# Reading a minibinder interface on a Eubacteriales phosphohydrolase

The target is a phosphohydrolase from Eubacteriales, or possibly one domain of it: MLNQSQLILEMSDYLANDPRRIHHFLKVLGFAQAISSCEQLDPCTATILETAAIVHDIGSKISEAKYGQSNGKLQEQEGPAEARKVLESLDYPSNIIDRVCYLVAHHHTYNTIAGLDYQVLIEADFLVNAYDRSLSPESIQSFGSRYFKTQTGKYLLERLYLKDHRT

The starting design is a 79-residue minibinder: MMTFEDFVEVILADPEEIGEALGQALSDLPGPEINAAYRLLDDFDEAEASGVSPEEVQRRREAAGERYLAEVAAWRAAQ

Computed backbone of the complex, before any changes:
């Protein structure tokens, strides 16, 4: 039985005393849910996406513990094993775990985005990072034109960052 | 930890790695350097779209890389 609330609580425990990372995954989850609903993703794809949104940065804490630093490559290397442990402990089905671990391994990789779960995760994560990293409108527009594909994701990107006459 | 210099080196050496390099840059770089990375990518696209020879595309990309390396160095020095 899948329980998103239990996963959120487990990840909040895993990231204890790190409100930046906890807030980050909650924001990514919120955007992912909005895009998923409006784009009418099927339930299995939506479950994979939302699960991935919650756990996608799990590699950052273990990378910091193991290597004294965290970067995108180390997160992709270390994250999948940690995500698997958490998801197995919550009795997630193996097909969901396998796909979520794949997304964790590639969430800093934009070379080949295959599948709506991966696509929406990249869009949702960028919607959060664009504000948190204070990206310029030019940079946001450049990323949007390169990597945003969903109508809902493009709408959100425009409303949040690119429509100054409405803000 | 990826630096802006690493980003430039990787994407000049292998344009097929741009997606991975950009993901690493978003993770690792400060905002001003991320903004420079996007401008460099736009210049890469402009060179490719211009219709010039592959050798001239690479030359323009290398020149753009040098300009943004200098810009980032100047920005760091002014801090």
């Amino acid at each position: 039985m899948l329980n998103q609330s239990q996963l959120i609580l487990e990840m909040s425990d895993y990231l204890a005393n790190d409100p930046r990372r906890i807030h980050h995954f909650l924001k990514v989850l919120g955007f992912a849910q909005a895009i998923s609903s409006c784009e009418q993703l099927d339930p299995c794809t939506a479950t994979i996406l939302e699960t991935a949104a919650i756990v996608h940065d799990i590699g950052s804490k273990i990378s910091e513990a193991k290597y004294g630093q965290s970067n995108g490559k180390l997160q992709e290397q270390e994250g999948p094993a940690e995500a698997r442990k958490v998801l197995e402990s919550l009795d997630y089905p193996s097909n969901i775990i396998d796909r979520v671990c794949y997304l964790v391994a590639h969430h800093h990789t934009y070379n080949t985005i295959a599948g709506l779960d991966y696509q929406v995760l990249i869009e949702a994560d960028f919607l959060v990072n664009a504000y948190d990293r204070s990206l310029s409108p030019e940079s946001i527009q450049s990323f949007g034109s390169r990597y945003f594909k969903t109508q809902t994701g493009k709408y959100l990107l425009e409303r949040l960052y690119l429509k100054d006459h409405r803000t | 930890m990826m630096t802006f210099e690493d980003f430039v080196e990787v994407i000049l050496a292998d344009p097929e790695e741009i997606g991975e390099a950009l993901g690493q840059a978003l993770s690792d770089l400060p905002g001003p350097e991320i903004n420079a990375a996007y401008r460099l990518l736009d210049d890469f696209d402009e060179a490719e779209a211009s219709g010039v020879s592959p050798e001239e595309v690479q030359r323009r990309r290398e020149a753009a890389g040098e300009r943004y390396l200098a810009e980032v160095a100047a920005w760091r020095a002014a801090q």

The binder meets the site mainly through two helices. Helix 2 runs past the target's Asn71 to Glu76 segment and its His108 to Asn111 loop, and reaches the aromatic residues Phe126, Phe143 and Tyr147. Helix 3 lies along the target from Arg133 to Arg146. All the structures and binding effects here are inferred by computation, and none has been observed in an experiment.

Each mutant is built on, and compared with, the best design so far, called the incumbent. Changes are always in the binder.

## Helix 2 and the loops around it

The first mutant is G23H. Gly23, in helix 2, only grazes the target's His108 and Tyr110. The change is predicted to impair binding severely, and no reliable bound arrangement emerges. A glycine with few contacts can look like an opportunity, but here it probably marks a spot where the helix passes too close to the target to fit a ring.

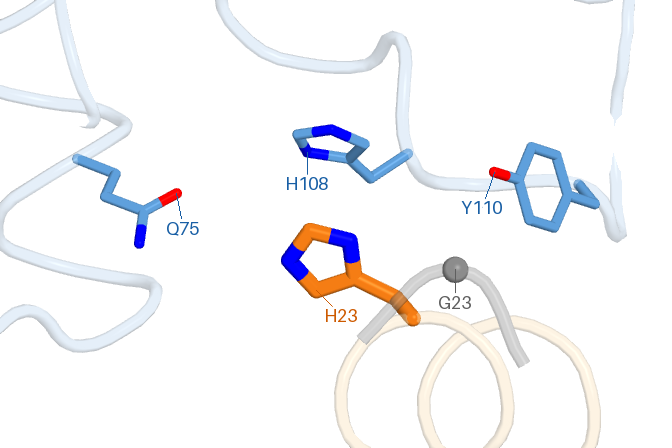
G23H beside target Gln75, His108 and Tyr110, with the old side chain in gray, the new one in orange and target residues in blue. These views use one predicted model apiece and draw its polar contacts as dashes; the description keeps to bonds found in a majority of the models.

E20D shortens an acid one turn earlier. Glu20 sits near the like-charged target Glu76 and hydrogen-bonds through its backbone to target Asn111. The change is predicted to be harmless but no help, so it is not kept. Asp20 retains that bond and adds side-chain bonding and packing with Asn111, while binder Leu22 loses contact with target Tyr110, perhaps offsetting the gain.

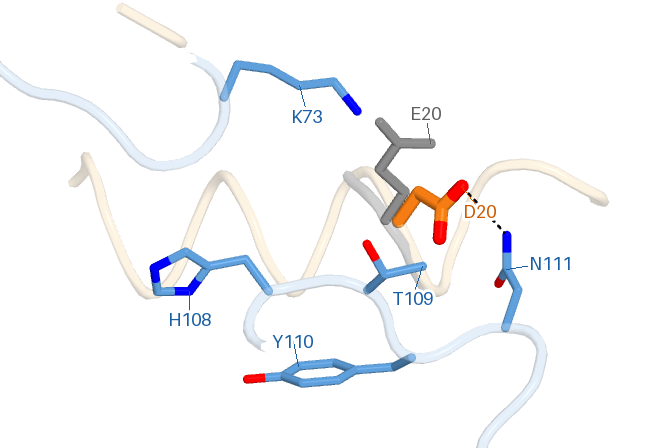
E20D with target Lys73 and the loop from His108 to Asn111.

The next mutant pairs E20N, which neutralizes the same acid, with D42R in helix 3. Asp42 hydrogen-bonds to target Ser142 and forms a salt bridge with target Arg146. Affinity is expected to stay about level, and the incumbent stands. Asn20 engages Asn111 much as aspartate does, and binder Gln24 gains a bond to target Glu76, while Arg42 only brushes the surface. Either that salt bridge is dispensable or the gains on helix 2 compensate for it.

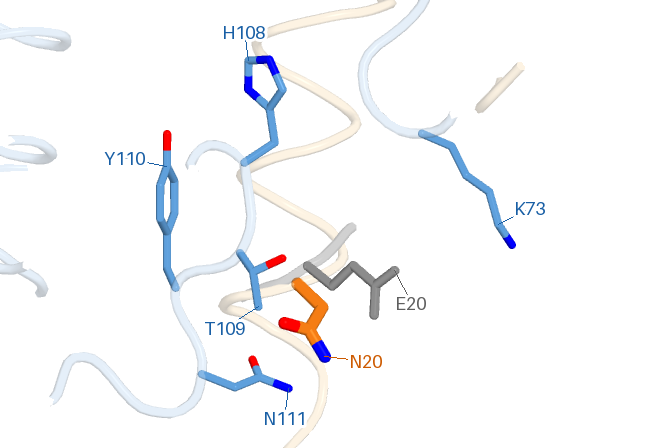
E20N near target Lys73, Thr109, Tyr110 and Asn111.

S27W, L29Q and N35T come together. Ser27 in helix 2 hydrogen-bonds to the backbone of target Gly72, Leu29 in the following loop uses its backbone to bond to target Arg133, and Asn35 in helix 3 bonds to target Ser136 and Ser139. This mutant is predicted to bind far worse and cannot be placed on the target with confidence. Tryptophan may be too bulky, or threonine too short to reach both serines, but the three effects cannot be separated.

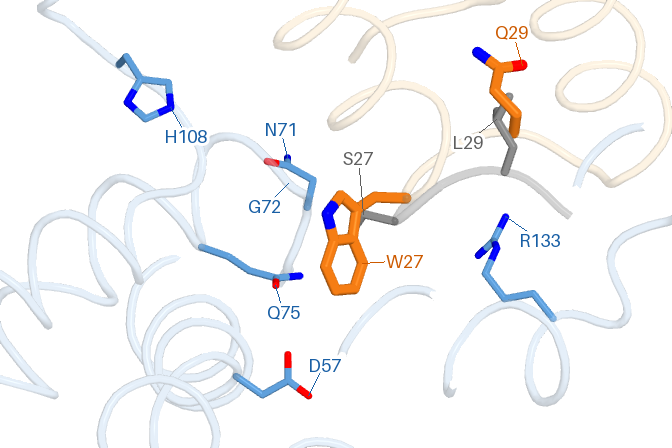
S27W and L29Q among target Asn71, Gly72, Gln75, His108 and Arg133.

## The aromatic patch and its edges

L26I moves the branch point of a helix 2 side chain. Leu26 rests against target Phe126, and its backbone bonds to target Arg133. The change is predicted to leave binding much as it is and is not carried forward. Ile26 keeps the backbone bond but contacts target Tyr110 and Phe143 in place of Phe126, apparently an even trade of aromatic partners.

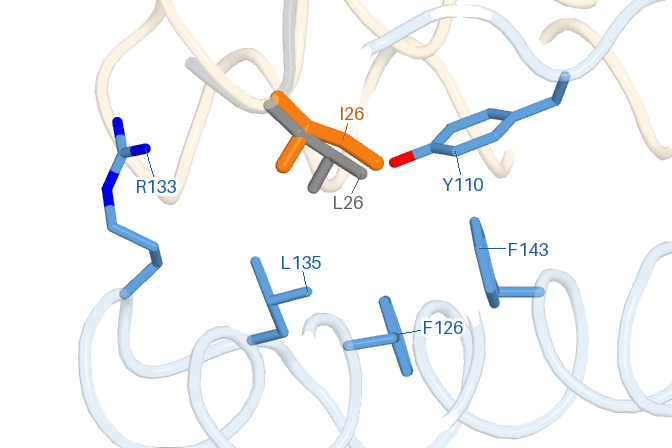
L26I with target Tyr110, Phe126, Arg133, Leu135 and Phe143.

L41Y alters helix 3, where Leu41 lies against target Arg146 and takes a backbone hydrogen bond from it. The mutant is predicted to bind about as well as the incumbent, which stays. Tyr41 bonds to both Arg146 and target Tyr147, though binder Leu22 loses its contact with target Phe143. New surface hydrogen bonds often add little because they replace bonds to water, and that may apply here.

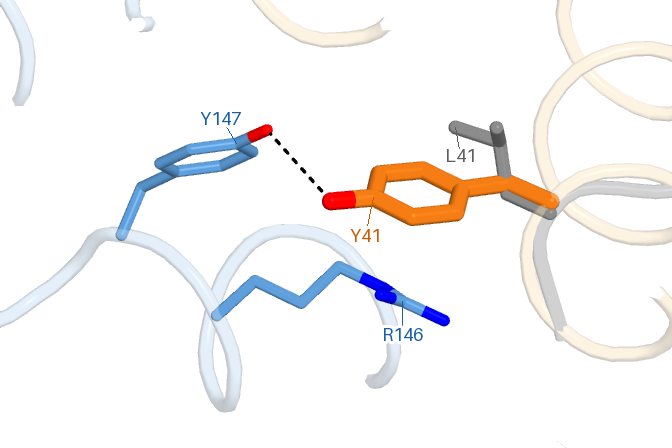
L41Y next to target Arg146 and Tyr147.

E17S, G19K and D45L span both helices. Glu17 has only glancing contact with target Asn111. Gly19 makes a backbone-to-backbone hydrogen bond with target Tyr110 and also bonds to Asn111, while Asp45 forms a salt bridge with target Arg146. The combination is expected to reduce affinity sharply, and it gives no trustworthy complex. Backbone pairing needs a close approach that lysine could obstruct, although losing the salt bridge may also count.

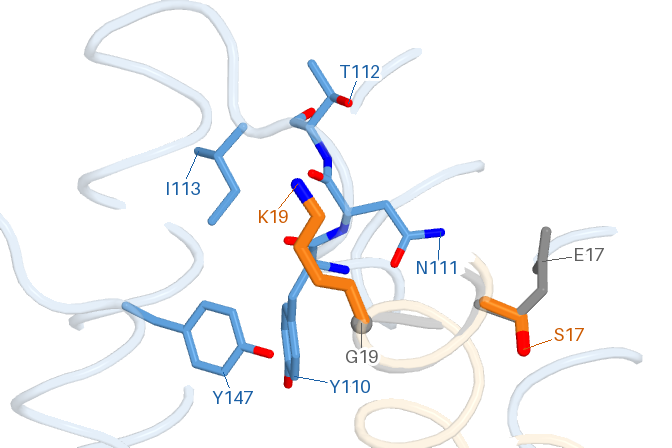
G19K and E17S laid onto the earlier design's pose, with target Tyr110 to Ile113 and Tyr147.

G19F with L26V puts a ring on that same glycine and shortens the leucine that touches target Phe126. The pair is predicted to be very harmful, again without a dependable binding mode. Crowding at position 19 would explain both this mutant and the previous one, but valine may also fall short of the aromatic patch.

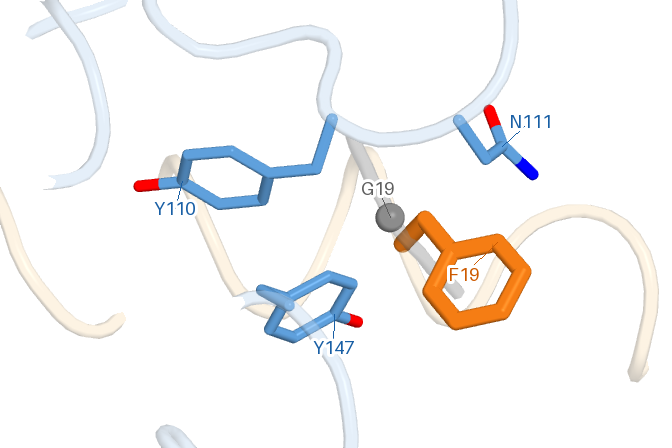
G19F beside target Tyr110, Asn111 and Tyr147.

I34D places an acid in helix 3, where Ile34 leans on target Arg133 and Leu135. It is predicted to impair binding, and the binder's placement becomes uncertain. A nearby arginine might seem to invite aspartate, but the likelier need is for a nonpolar side chain against Leu135, where a carboxylate would be costly to strip of water.

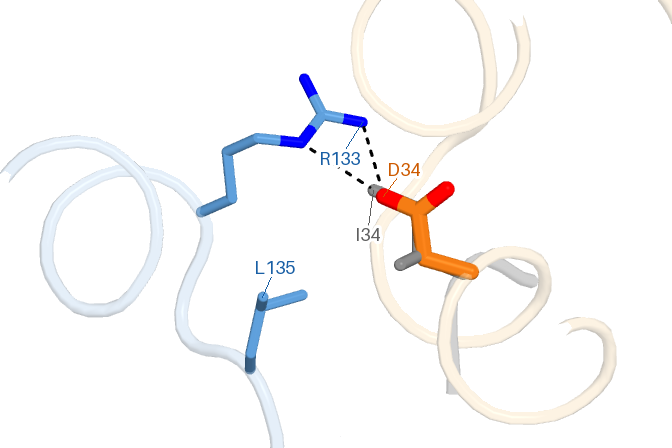
I34D with target Arg133 and Leu135.

L26M replaces the leucine on target Phe126 with a longer, unbranched side chain. The change is expected to enhance affinity greatly, and this mutant becomes the incumbent. Met26 keeps the Phe126 contact and the backbone bond to target Arg133, and also reaches target Leu135. Elsewhere, binder Gln24 gains a bond to target Glu76 and binder Leu22 leaves target Phe143. Since isoleucine brings no gain, hydrophobicity alone seems insufficient. Methionine's reach and flexibility probably let it fit the patch better than a branched residue can.

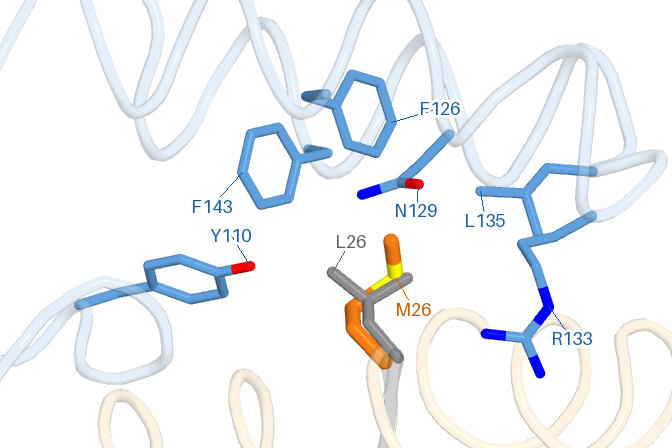
L26M among target Tyr110, Phe126, Asn129, Arg133, Leu135 and Phe143.

## Around target Arg133, Gly72 and His108

V10I and L29N are tried on the Met26 design. Val10, in helix 1, has no persistent contact with the target, and Leu29 bonds to target Arg133 through its backbone. The pair is predicted to be neutral and is not adopted. Asn29 makes the same bond, as one would expect of a main-chain interaction. Binder Ser27 picks up a backbone bond to Arg133, and Met26 trades target Leu135 for Phe143, which suggests that methionine's advantage does not hinge on Leu135.

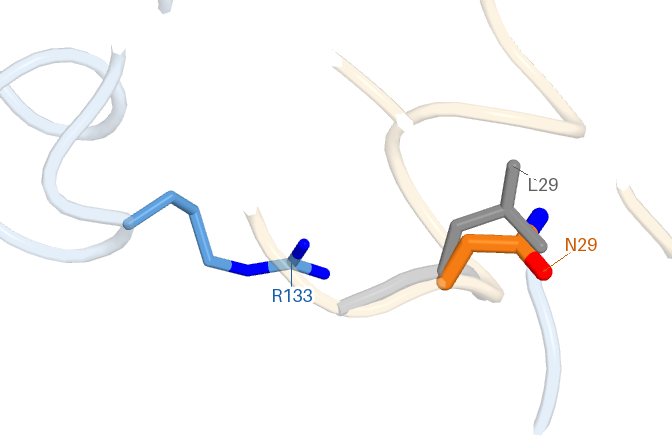
L29N beside target Arg133.

S27D and Y38F change one residue on each contact helix. In the incumbent, Ser27 bonds to the backbone of target Gly72 and touches target His108, while Tyr38 lies across target Ser139, Ser142 and Phe143. The mutant is predicted to bind better, and both changes are carried forward.

Asp27 keeps serine's contacts and adds hydrogen bonds to target Gln75 and His108, although binder Gln24 loses its hold on target Gly72 and Lys73. Phe38 covers the same residues as tyrosine. The benefit could come from the new bonds or from dropping a poorly satisfied hydroxyl, and this mutant alone cannot say which.

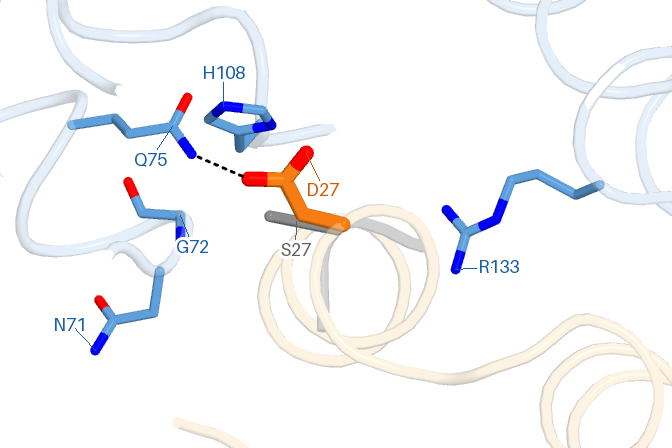
S27D with target Asn71, Gly72, Gln75, His108 and Arg133.

G23N gives a modest polar side chain to the glycine that skims target His108 and Tyr110. It is predicted to impair binding greatly. Asn23 does find partners, bonding to the backbone of target His107 and His108 and pressing against His108 and Tyr110. But three binder neighbors lose hydrogen bonds to the target: Gly19 with Tyr110, Glu20 with Asn111, and Asp27 with Gly72. Taken with G23H, this suggests that a side chain here wedges helix 2 out of position.

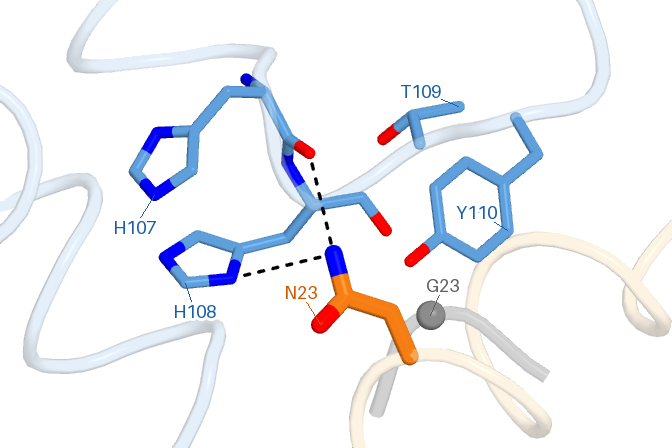
G23N against target His107, His108, Thr109 and Tyr110.

The next mutant combines V10I, D27S and L29N. Val10 is still clear of the target, Leu29 still offers its backbone to target Arg133, and Asp27 bonds to target Gly72, Gln75 and His108. The set is predicted to improve binding and becomes the incumbent. Ser27 retains the Gly72 bond and His108 packing, Asn29 keeps the Arg133 bond, and binder Gln24 recovers target Gly72 and Lys73. The backbone bonds from Gly19 and Glu20 to target Asn111 disappear, as does Met26's contact with target Leu135.

Aspartate's extra bonds therefore look unnecessary. This design also differs from the earlier, neutral V10I and L29N mutant only by Y38F, which points indirectly to Phe38 as useful in this background.

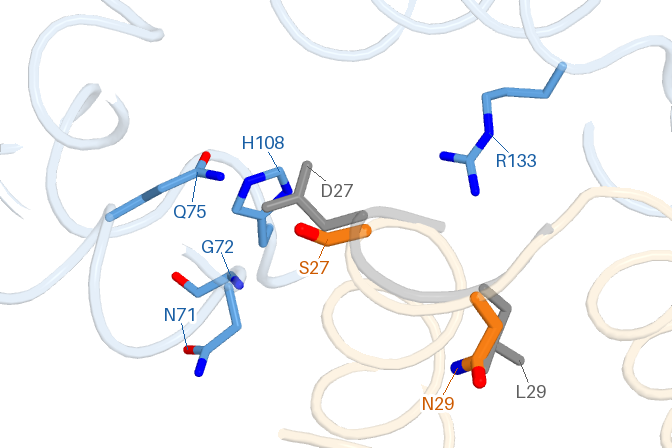
D27S and L29N near target Gly72, Gln75, His108 and Arg133.

## The helix 3 face and the polar contacts of helix 2

L41I and D45K both face target Arg146, which Leu41 meets through packing and a backbone bond, and Asp45 through a salt bridge. The pair is expected to reduce affinity and is dropped. Ile41 still touches the arginine but loses the hydrogen bond, and Lys45 sets a positive charge beside it. Turning attraction into repulsion is a plausible cause, though the isoleucine may share the blame.

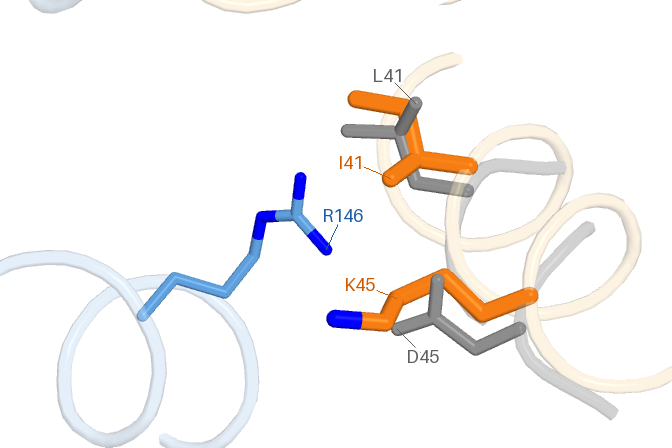
L41I and D45K around target Arg146.

S27Q lengthens the serine that bonds to target Gly72 and touches target His108. It is predicted to make little difference to binding, so serine stays. Gln27 lies against both residues and directs its hydrogen bond to His108 instead. The position seems to accept more than one polar solution.

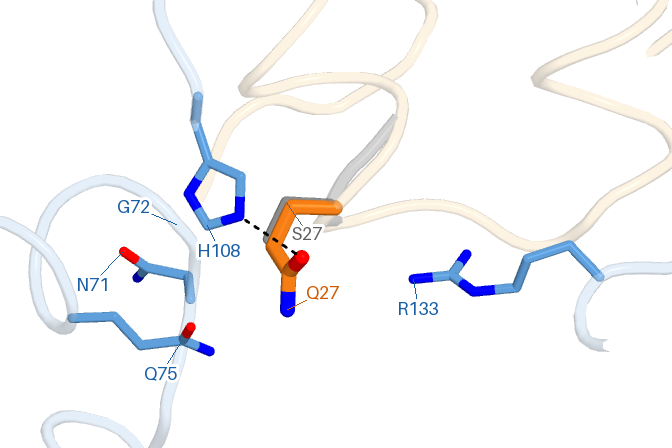
S27Q with target Asn71, Gly72, Gln75, His108 and Arg133.

G19R and R39E alter the glycine paired with the backbone of target Tyr110 and a helix 3 arginine that rests on target Glu138. The mutant is predicted to bind much worse, with no convincing docked structure. Glu39 could repel Glu138, and Arg19 could block the close approach of helix 2. Every mutant with a large residue at position 19 fares badly, though each carries other changes too.

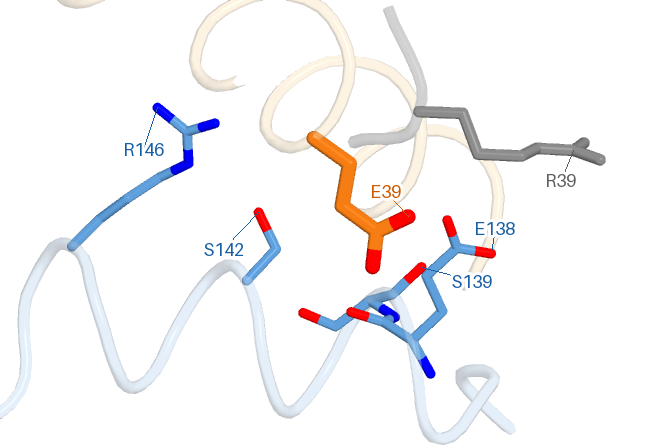
R39E laid onto the earlier design's pose, with target Glu138, Ser139, Ser142 and Arg146.

F38L removes the ring that covers target Ser139, Ser142 and Phe143. The change is predicted to be harmless, without enough benefit to displace the incumbent. Leu38 keeps Ser139 and Phe143 but no longer reaches Ser142. Meanwhile binder Leu22 regains Phe143, and Gly19 and Glu20 recover their bonds to target Asn111. Nonpolar bulk appears to matter more here than aromaticity.

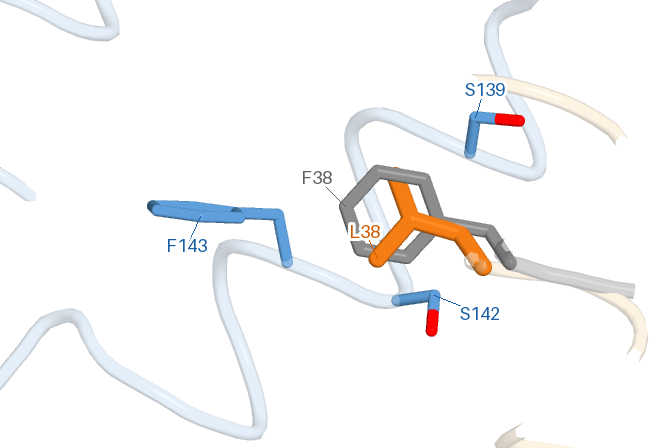
F38L over target Ser139, Ser142 and Phe143.

## The whole interface

The best design overall carries V10I, L26M, L29N and Y38F. It is predicted to bind far better than the start, and its interface is modelled with confidence.

Its sequence is: MMTFEDFVEIILADPEEIGEALGQAMSDNPGPEINAAFRLLDDFDEAEASGVSPEEVQRRREAAGERYLAEVAAWRAAQ

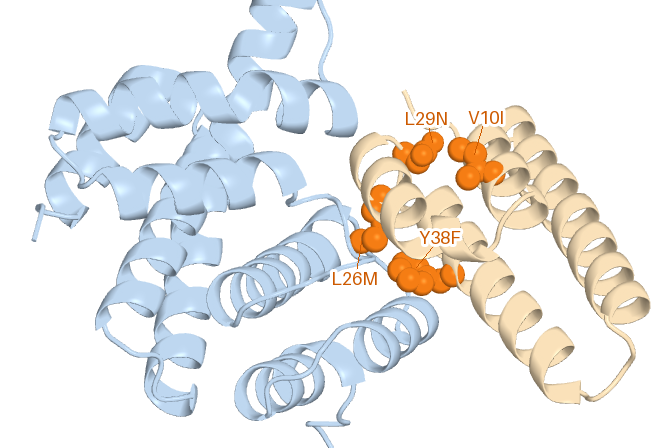
The final complex, with the target in pale blue, the binder in pale orange and the side chains that differ from the start as orange spheres.

Against this target, the predictions favor a helix 2 that lies close to the target's His108 to Asn111 loop. That means glycine at binder position 23 and probably at 19. The clearest gain comes from methionine at 26, a flexible nonpolar residue against target Phe126 and Phe143, with binder Leu22 covering target Tyr110 and Tyr147 nearby. Binder Gln24, Ser27 and Asp28 supply polar contacts around target Gly72, and glutamine serves about equally well at 27. Position 20 tolerates shorter polar residues, and position 29 makes its contact through the backbone.

On helix 3, the predictions favor nonpolar side chains at 34 and 38, with either phenylalanine or leucine at the latter. The best design also keeps Asn35 bonded to target Ser136 and Ser139, and acids facing target Arg146, where the case for Asp45 is stronger than that for Asp42. They argue against adding bulk at either glycine, even when it brings new hydrogen bonds, and against an acid at 34. Tryptophan at 27, an acid at 39 and a positive charge at 45 are also suspect, though each is seen only alongside other changes.